The target is elongation factor P from Novosphingobium.

Target sequence: MIVSSLALALSFPANAVPGGEIGTLEKGRYVCELPGDATGPAGRHVAEADFTVISASSYRTGGRIGSYLLTGEFVIMTSGPHRGQRFHRISLGFLRGVEADGSDGKLRCILATRNNS

Starting minibinder sequence: SEEEDEEAALRAQANSPLIRLARKLAKRPDSPEVKAQFEAFIAAIDAMLADAREEGESPDSDPEDVRQNLLEISANKRLVQMNFRLYEERNAQ

The predicted pose of the binder on its target:
């Protein structure tokens, strides 16, 4: 019996890609913001970063459509207006923008309206 | 032209985070797991194409925006397939 292969089988299912198992983001509108300073509002809305997840692999922003890929807890916007943007999903409906070096940045995108249709 | 649009989409995607993942995978030693991961990668992109076509049938969709989105997703598929071929060629030698 190969104990490590059992754990690896759970980590590498048939539909897994680099970065882990393929998943879907919760549908709905994500409102993106940068942190405020210590003396001001809690956050500063970055409206151009907002997006709505509309399906298993599509998002929309400003009426324009794009695709995304979620693997494990990391999102890549794979086409459309936000192509190249990455996120780290911290929890359901809470994403942190990812910097070029792979580290979490200051941008955070928060699910404001859940769409169950 | 369509050919120029396809070339532009390939160029735009060539250094994207998605394609960087594909290149890293292509450098891995030969294994059934890596082959399976490439196949899953391509299947995921095919699912993205199908999903994008369905979303593009909405009467609210701008046809040029839909066309451009499909070109970008198709470019991703071609680039992942290219990396898979390079992986197979390297490990066949």
């Amino acid at each position: 019996m190969i104990v490590s292969s059992l754990a690896l089988a759970l980590s590498f299912p048939a539909n897994a890609v680099p970065g882990g198992e393929i998943g879907t983001l919760e549908k709905g509108r994500y409102v993106c913001e940068l942190p405020g300073d210590a003396t001001g509002p809690a956050g500063r809305h970055v409206a151009e970063a907002d997006f709505t997840v509309i399906s298993a692999s599509s998002y929309r922003t400003g009426g324009r459509i794009g695709s995304y890929l979620l693997t494990g807890e990391f999102v890549i916007m794979t086409s459309g207006p936000h192509r190249g943007q990455r996120f780290h999903r911290i929890s359901l409906g809470f994403l942190r923008g990812v910097e070029a070096d792979g580290s979490d940045g200051k941008l955070r995108c928060i699910l404001a309206t859940r769409n169950n249709s | 032209s369509e050919e120029e649009d396809e070339e532009a989409a390939l160029r735009a995607q060539a250094n994207s985070p998605l394609i960087r993942l594909a290149r890293k995978l292509a450098k891995r030693p030969d294994s059934p797991e890596v082959k399976a991961q490439f196949e899953a990668f391509i299947a995921a992109i095919d699912a993205m194409l199908a999903d994008a076509r369905e979303e593009g049938e909405s009467p609210d969709s701008d046809p040029e925006d839909v066309r451009q989105n499909l070109l970008e997703i198709s470019a991703n598929k071609r680039l992942v397939q290219m990396n898979f071929r390079l992986y197979e060629e390297r490990n066949a030698q």

All structures and binding outcomes here are computed predictions from modelled interfaces, not measurements.

## Mutant 1: L18S

The swap L18S replaces a leucine in binder helix 2 that rests against target T78. Predicted binding is much weaker than for the starting design, which remains the reference. The mutant cannot be placed reliably on the target, possibly because the small, polar serine removes needed hydrophobic packing.

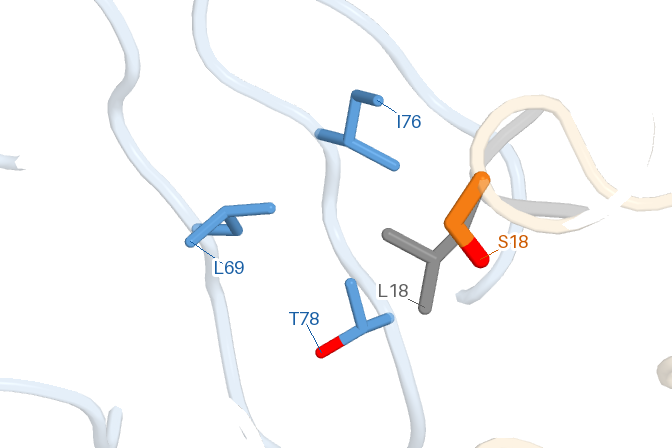
L18S overlaid on the reference pose, with the old side chain gray, the new one orange, and target L69, I76 and T78 blue. Throughout, dashed lines are the polar contacts of just the one model drawn; a bond that most other predictions lack is treated as absent in the text.

## Mutant 2: F41V

In binder helix 3, F41V removes an aromatic ring that contacts target V17 and P18. The mutant comes out far behind in the prediction. Valine touches target I22 instead, and hydrogen bonds to the backbone of target S58 and I65 disappear, suggesting that the smaller side chain changes how the binder sits.

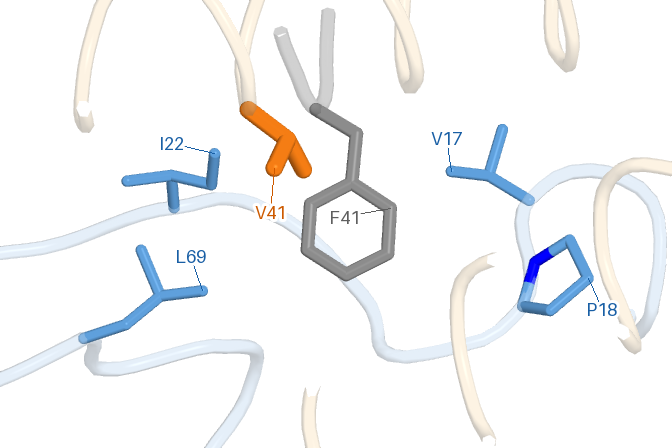
F41V with target V17, P18, I22 and L69.

## Mutant 3: A40W

A40W puts tryptophan in place of a helix 3 alanine that touches target N15. Predicted binding falls sharply. The ring reaches target P18, G19 and T71, but binder L25, D51 and E55 each give up contact elsewhere. The added bulk probably disturbs the fit along the interface.

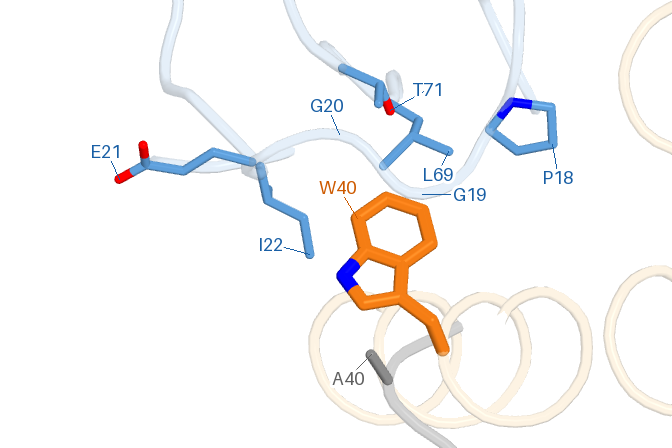
A40W with target P18, G19, I22 and T71.

## Mutant 4: M48Q

M48Q exchanges a helix 3 methionine, which lies against target L69, for a polar residue of similar length. The mutant comes out ahead in the prediction and becomes the reference. Glutamine hydrogen-bonds to target S67 and the backbone of Y68, so its amide likely satisfies polar strand groups that methionine cannot. Elsewhere, binder L21, K24 and R28 gain contacts with the target loop spanning A16 to G19, while binder F41 leaves that stretch.

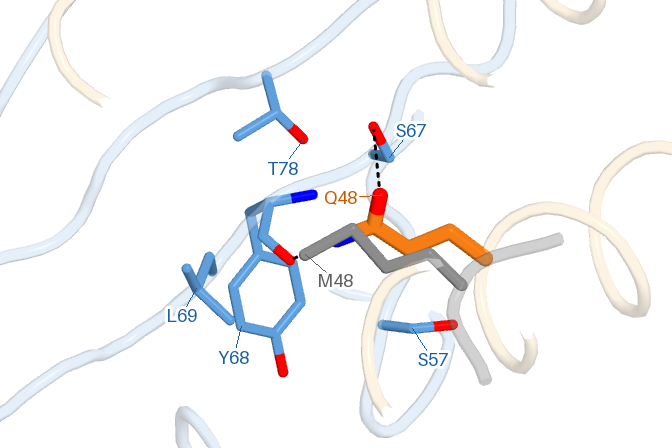
M48Q with target S57, S67, Y68 and L69.

## Mutant 5: R20K

R20K alters a helix 2 arginine that sits near the similarly charged target R86. Predicted binding is essentially unchanged, and the swap is not kept. Lysine makes no persistent target contact, which suggests that easing this repulsion matters little.

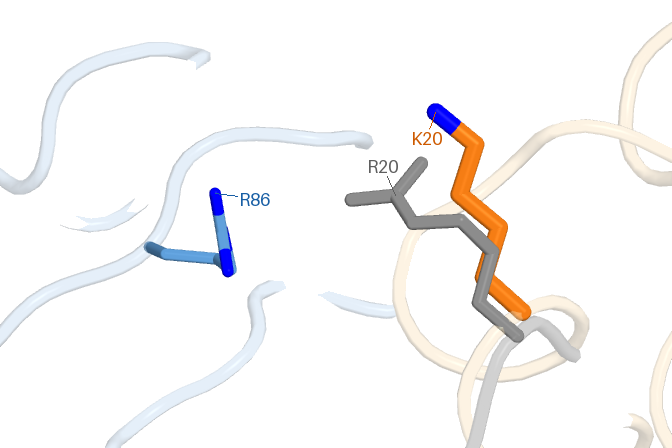
R20K with target R86.

## Mutant 6: D51E

D51E lengthens a helix 3 aspartate that hydrogen-bonds to target S55, S57 and S58. The prediction puts this mutant far behind the reference. Glutamate keeps those partners and adds bonds to the backbone of target A56 and S57, so the contacts do not explain the loss. The longer chain may fit only under strain.

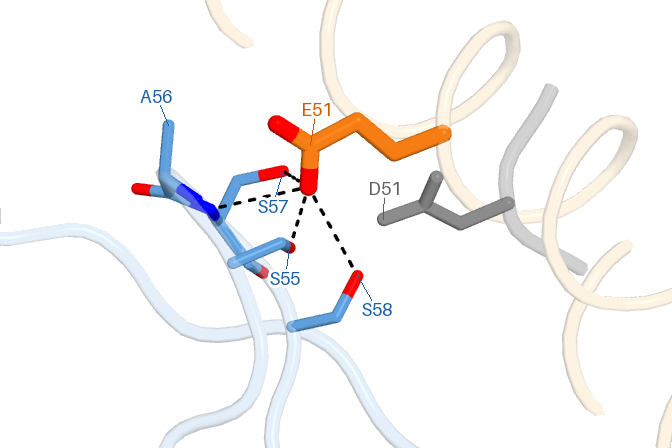
D51E with target S55, A56, S57 and S58.

## Mutant 7: Q48N

Q48N shortens the binder side chain that bonds to target S67 and the Y68 backbone. Predicted binding is much weaker. Asparagine keeps the backbone bond but trades target S67 for S57, and binder L21 and K24 lose loop contacts. A shorter reach may pull the binder into a less favorable position.

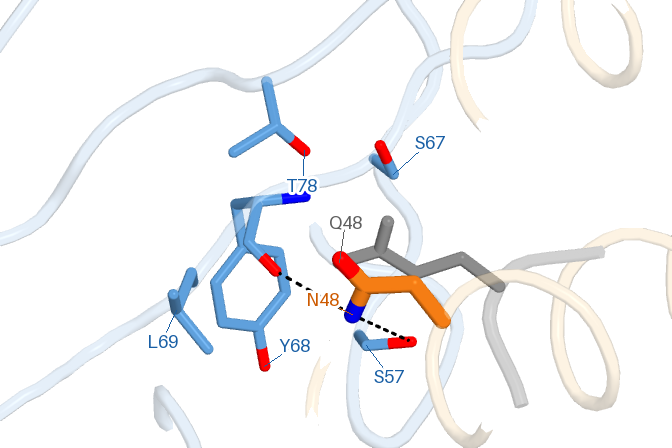
Q48N with target S57, S67 and Y68.

## Mutant 8: A47T

A47T enlarges a helix 3 alanine that only grazes target S57. The mutant draws level in the prediction, and the reference stands. Threonine is just as peripheral and appears to add nothing. The bonds from binder Q48 to target S67 and from binder D51 to target S58 drop out without evident cost.

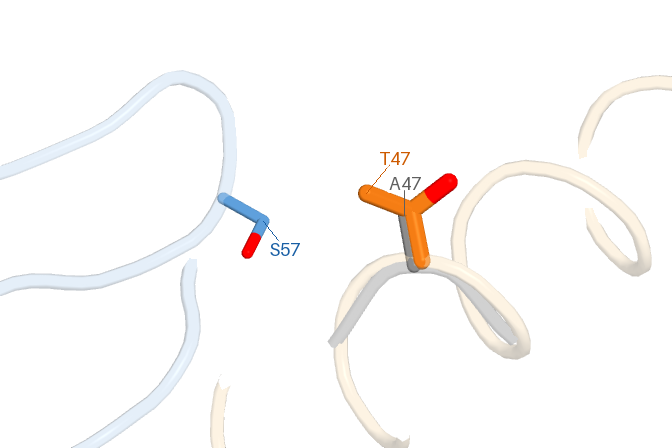
A47T with target S57.

## Mutant 9: P17H

Early in binder helix 2, P17H replaces a proline lying against target I76 and R86. Predicted binding is stronger, and the swap joins M48Q in the reference. Histidine preserves that packing and adds a hydrogen bond to R86, which a proline side chain cannot form. Nearby, the backbones of binder A12 and Q13 now bond to target R83, and binder N15 bonds to the backbone of target M77. This polar network plausibly outweighs the lost bond between binder Q13 and target T78.

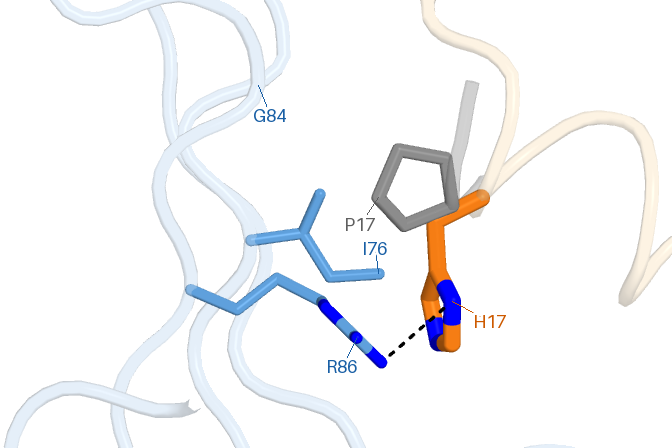
P17H with target I76, G84 and R86.

## Mutant 10: L25F

L25F introduces a ring where a helix 2 leucine meets target V17 and P18. The result is a large drop in predicted binding. Phenylalanine retains only P18, and the hydrogen bonds from binder A12, Q13 and N15 vanish. The rigid ring may shift the helix enough to disturb that distant network.

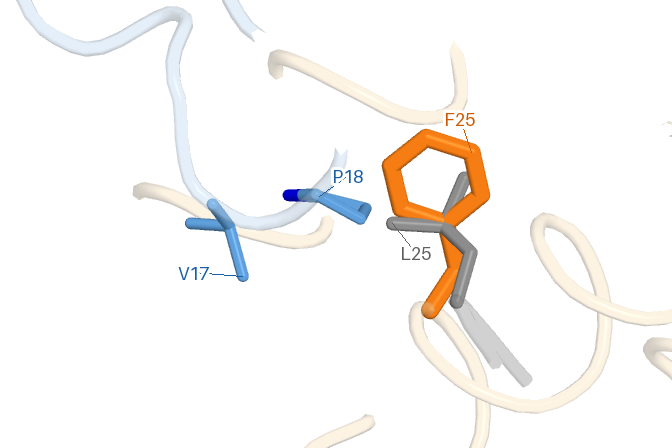
L25F with target V17 and P18.

## Mutant 11: E72P

In binder helix 4, E72P replaces a glutamate that touches target S79 and R83 and bonds to the backbone of G80. The mutant falls far behind in the prediction, with no dependable bound arrangement. Proline removes the carboxylate and probably distorts the helix, and these effects cannot be separated here.

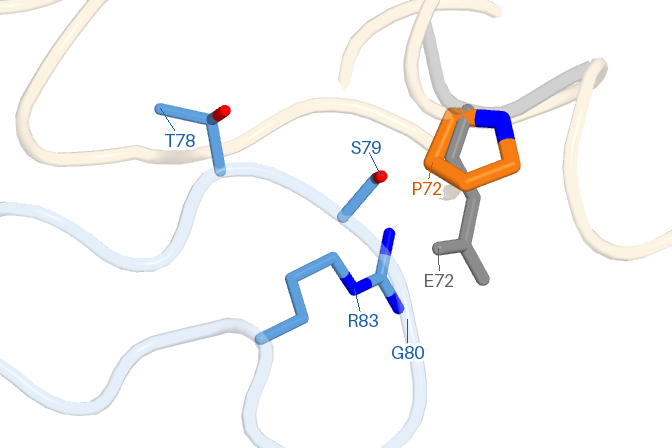
E72P overlaid on the reference pose, with target S79, G80 and R83.

## Mutant 12: R28F

R28F changes a binder loop arginine that bonds to the backbone of target A16 and leans on P18. Predicted binding holds steady, and arginine stays in the reference. Phenylalanine lies across target A16, V17 and P18, so broader packing may compensate for the missing hydrogen bond.

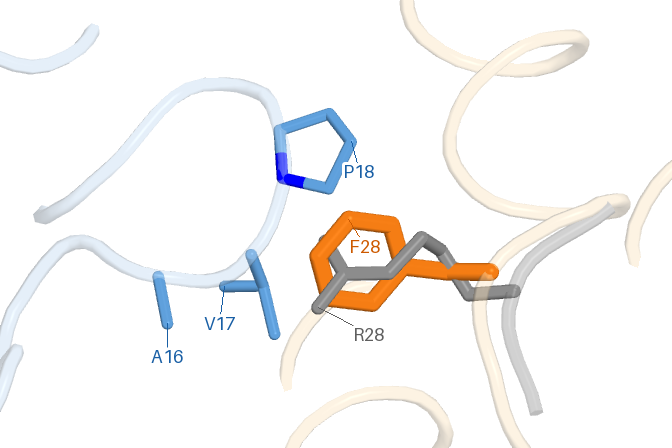
R28F with target A16, V17 and P18.

## Mutant 13: F41V

F41V is now made in the current reference, where the binder's ring contacts target I22 and L69. Predicted binding is again much weaker, and this time the model finds no convincing placement. Valine seems too small for this position in either background.

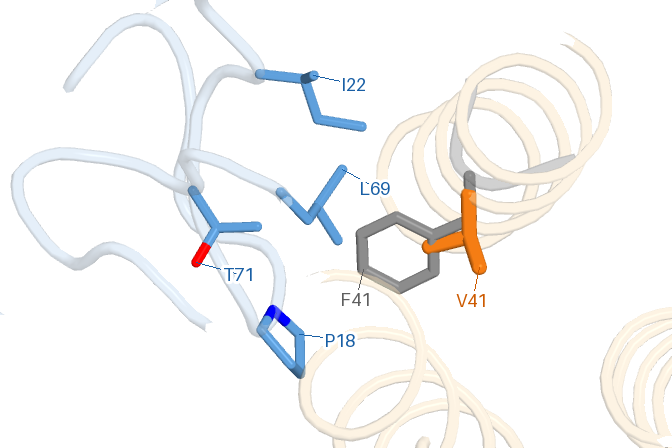
F41V overlaid on the reference pose, with target P18, I22, L69 and T71.

## Mutant 14: Q37T

Q37T replaces a helix 3 glutamine that touches target V17 and bonds to the backbone of P18 and G20. In the prediction, the mutant trails by a wide margin and its position is uncertain. Threonine is polar too, but is probably too short to reach the loop's backbone.

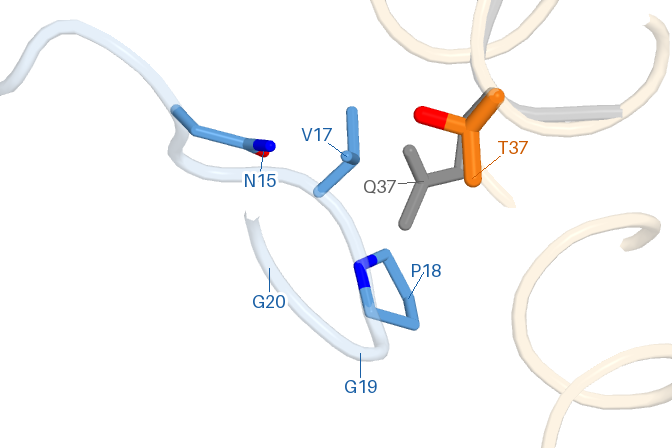
Q37T overlaid on the reference pose, with target V17, P18 and G20.

## Mutant 15: R28V

R28V puts a short, branched residue in place of the binder arginine that contacts target A16 and P18. Predicted binding is weaker. Valine touches only P18, and the bonds from binder A12, Q13 and N15 are lost. Unlike phenylalanine, it apparently covers too little of the loop to stand in for arginine.

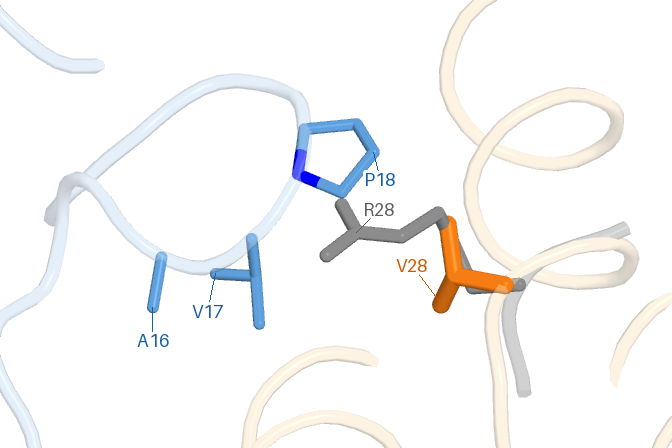
R28V with target A16, V17 and P18.

## Mutant 16: L25M

L25M substitutes an unbranched hydrophobic chain for the binder leucine beside target V17 and P18. The prediction is about even, so the swap is not carried forward. Methionine touches only P18, and binder F41 gains contact with target T71. Because L25F also loses V17, shape and flexibility likely matter more here than that particular contact.

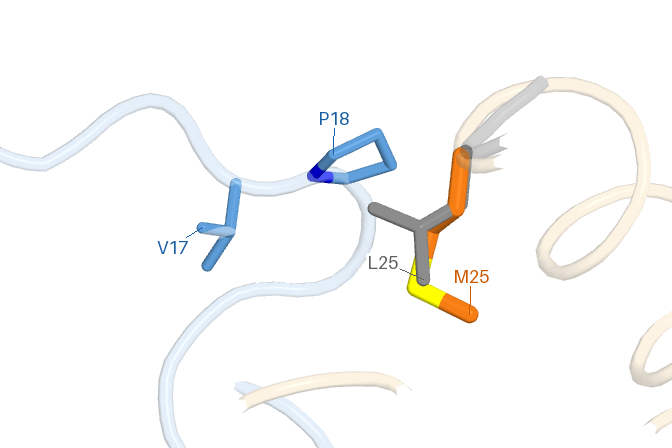
L25M with target V17 and P18.

## Mutant 17: Q48T

Q48T replaces the binder glutamine that now rests against target S57 and S67 while bonding to S67 and the Y68 backbone. Predicted binding weakens greatly, and no well-defined complex emerges. Threonine's hydroxyl presumably cannot span the distance that glutamine's amide does.

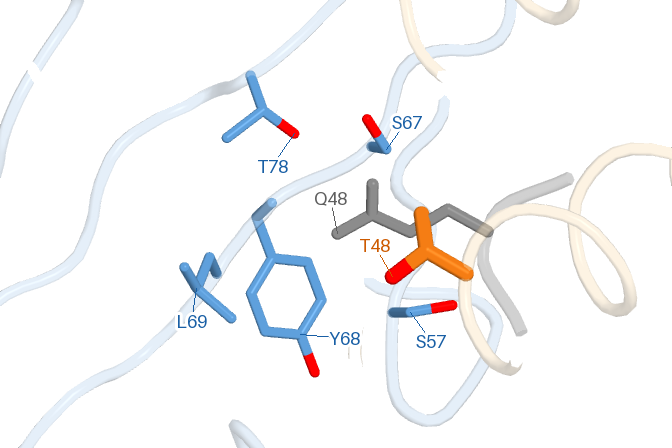
Q48T with target S57, S67 and Y68.

## Mutant 18: Q48L

Q48L puts a nonpolar residue at the same binder position, where glutamine engages target S57, S67 and Y68. This mutant comes out far behind in the prediction, and its placement is unreliable. Leucine's side chain cannot hydrogen-bond and likely leaves the target's polar groups without a partner.

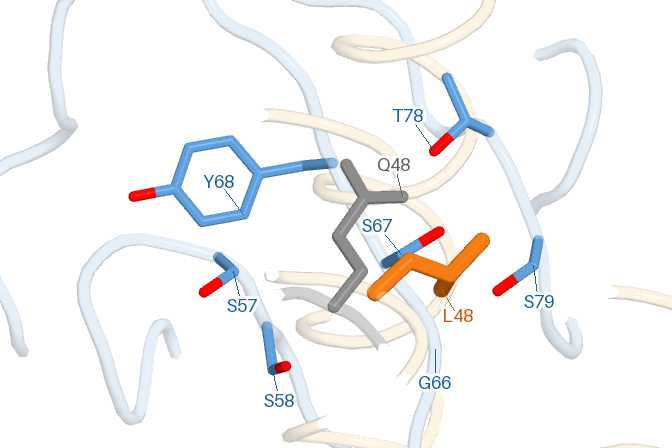
Q48L overlaid on the reference pose, with target S57, S67 and Y68.

## What the predictions favor

The best design carries M48Q and P17H. Its interface is modelled with confidence, and its predicted binding is far stronger than that of the starting design.

Final sequence: SEEEDEEAALRAQANSHLIRLARKLAKRPDSPEVKAQFEAFIAAIDAQLADAREEGESPDSDPEDVRQNLLEISANKRLVQMNFRLYEERNAQ

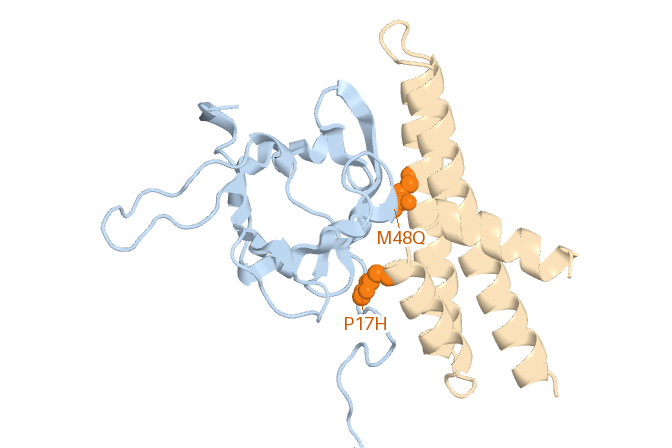
The final complex, with the target pale blue, the binder pale orange, and the side chains from P17H and M48Q as orange spheres.

Against the target's serine-rich surface, the predictions favor polar side chains of closely matched length: binder Q48 facing target S67 and Y68, and binder D51 facing target S55, S57 and S58. They also favor histidine at binder position 17, which combines packing with a bond to target R86.

Around the target's P18 loop and nearby I22 and L69, the preferred binder residues are glutamine at 37, phenylalanine at 41, alanine at 40, leucine or methionine at 25, and a large residue such as arginine or phenylalanine at 28. Binder L18 and E72 are worth keeping beside target T78 to R83. Binder E55, D65, N69, I73 and N76 also make modelled contacts but are untested, while positions 20 and 47 tolerate the modest swaps tried.

The predictions disfavor bulky rings at binder positions 25 and 40, smaller residues at 18, 28, 37 and 41, a shorter or nonpolar residue at 48, a longer acid at 51, and proline at 72. Extra local contacts alone do not ensure stronger predicted binding, and side-chain length and shape appear to matter as much as chemical class.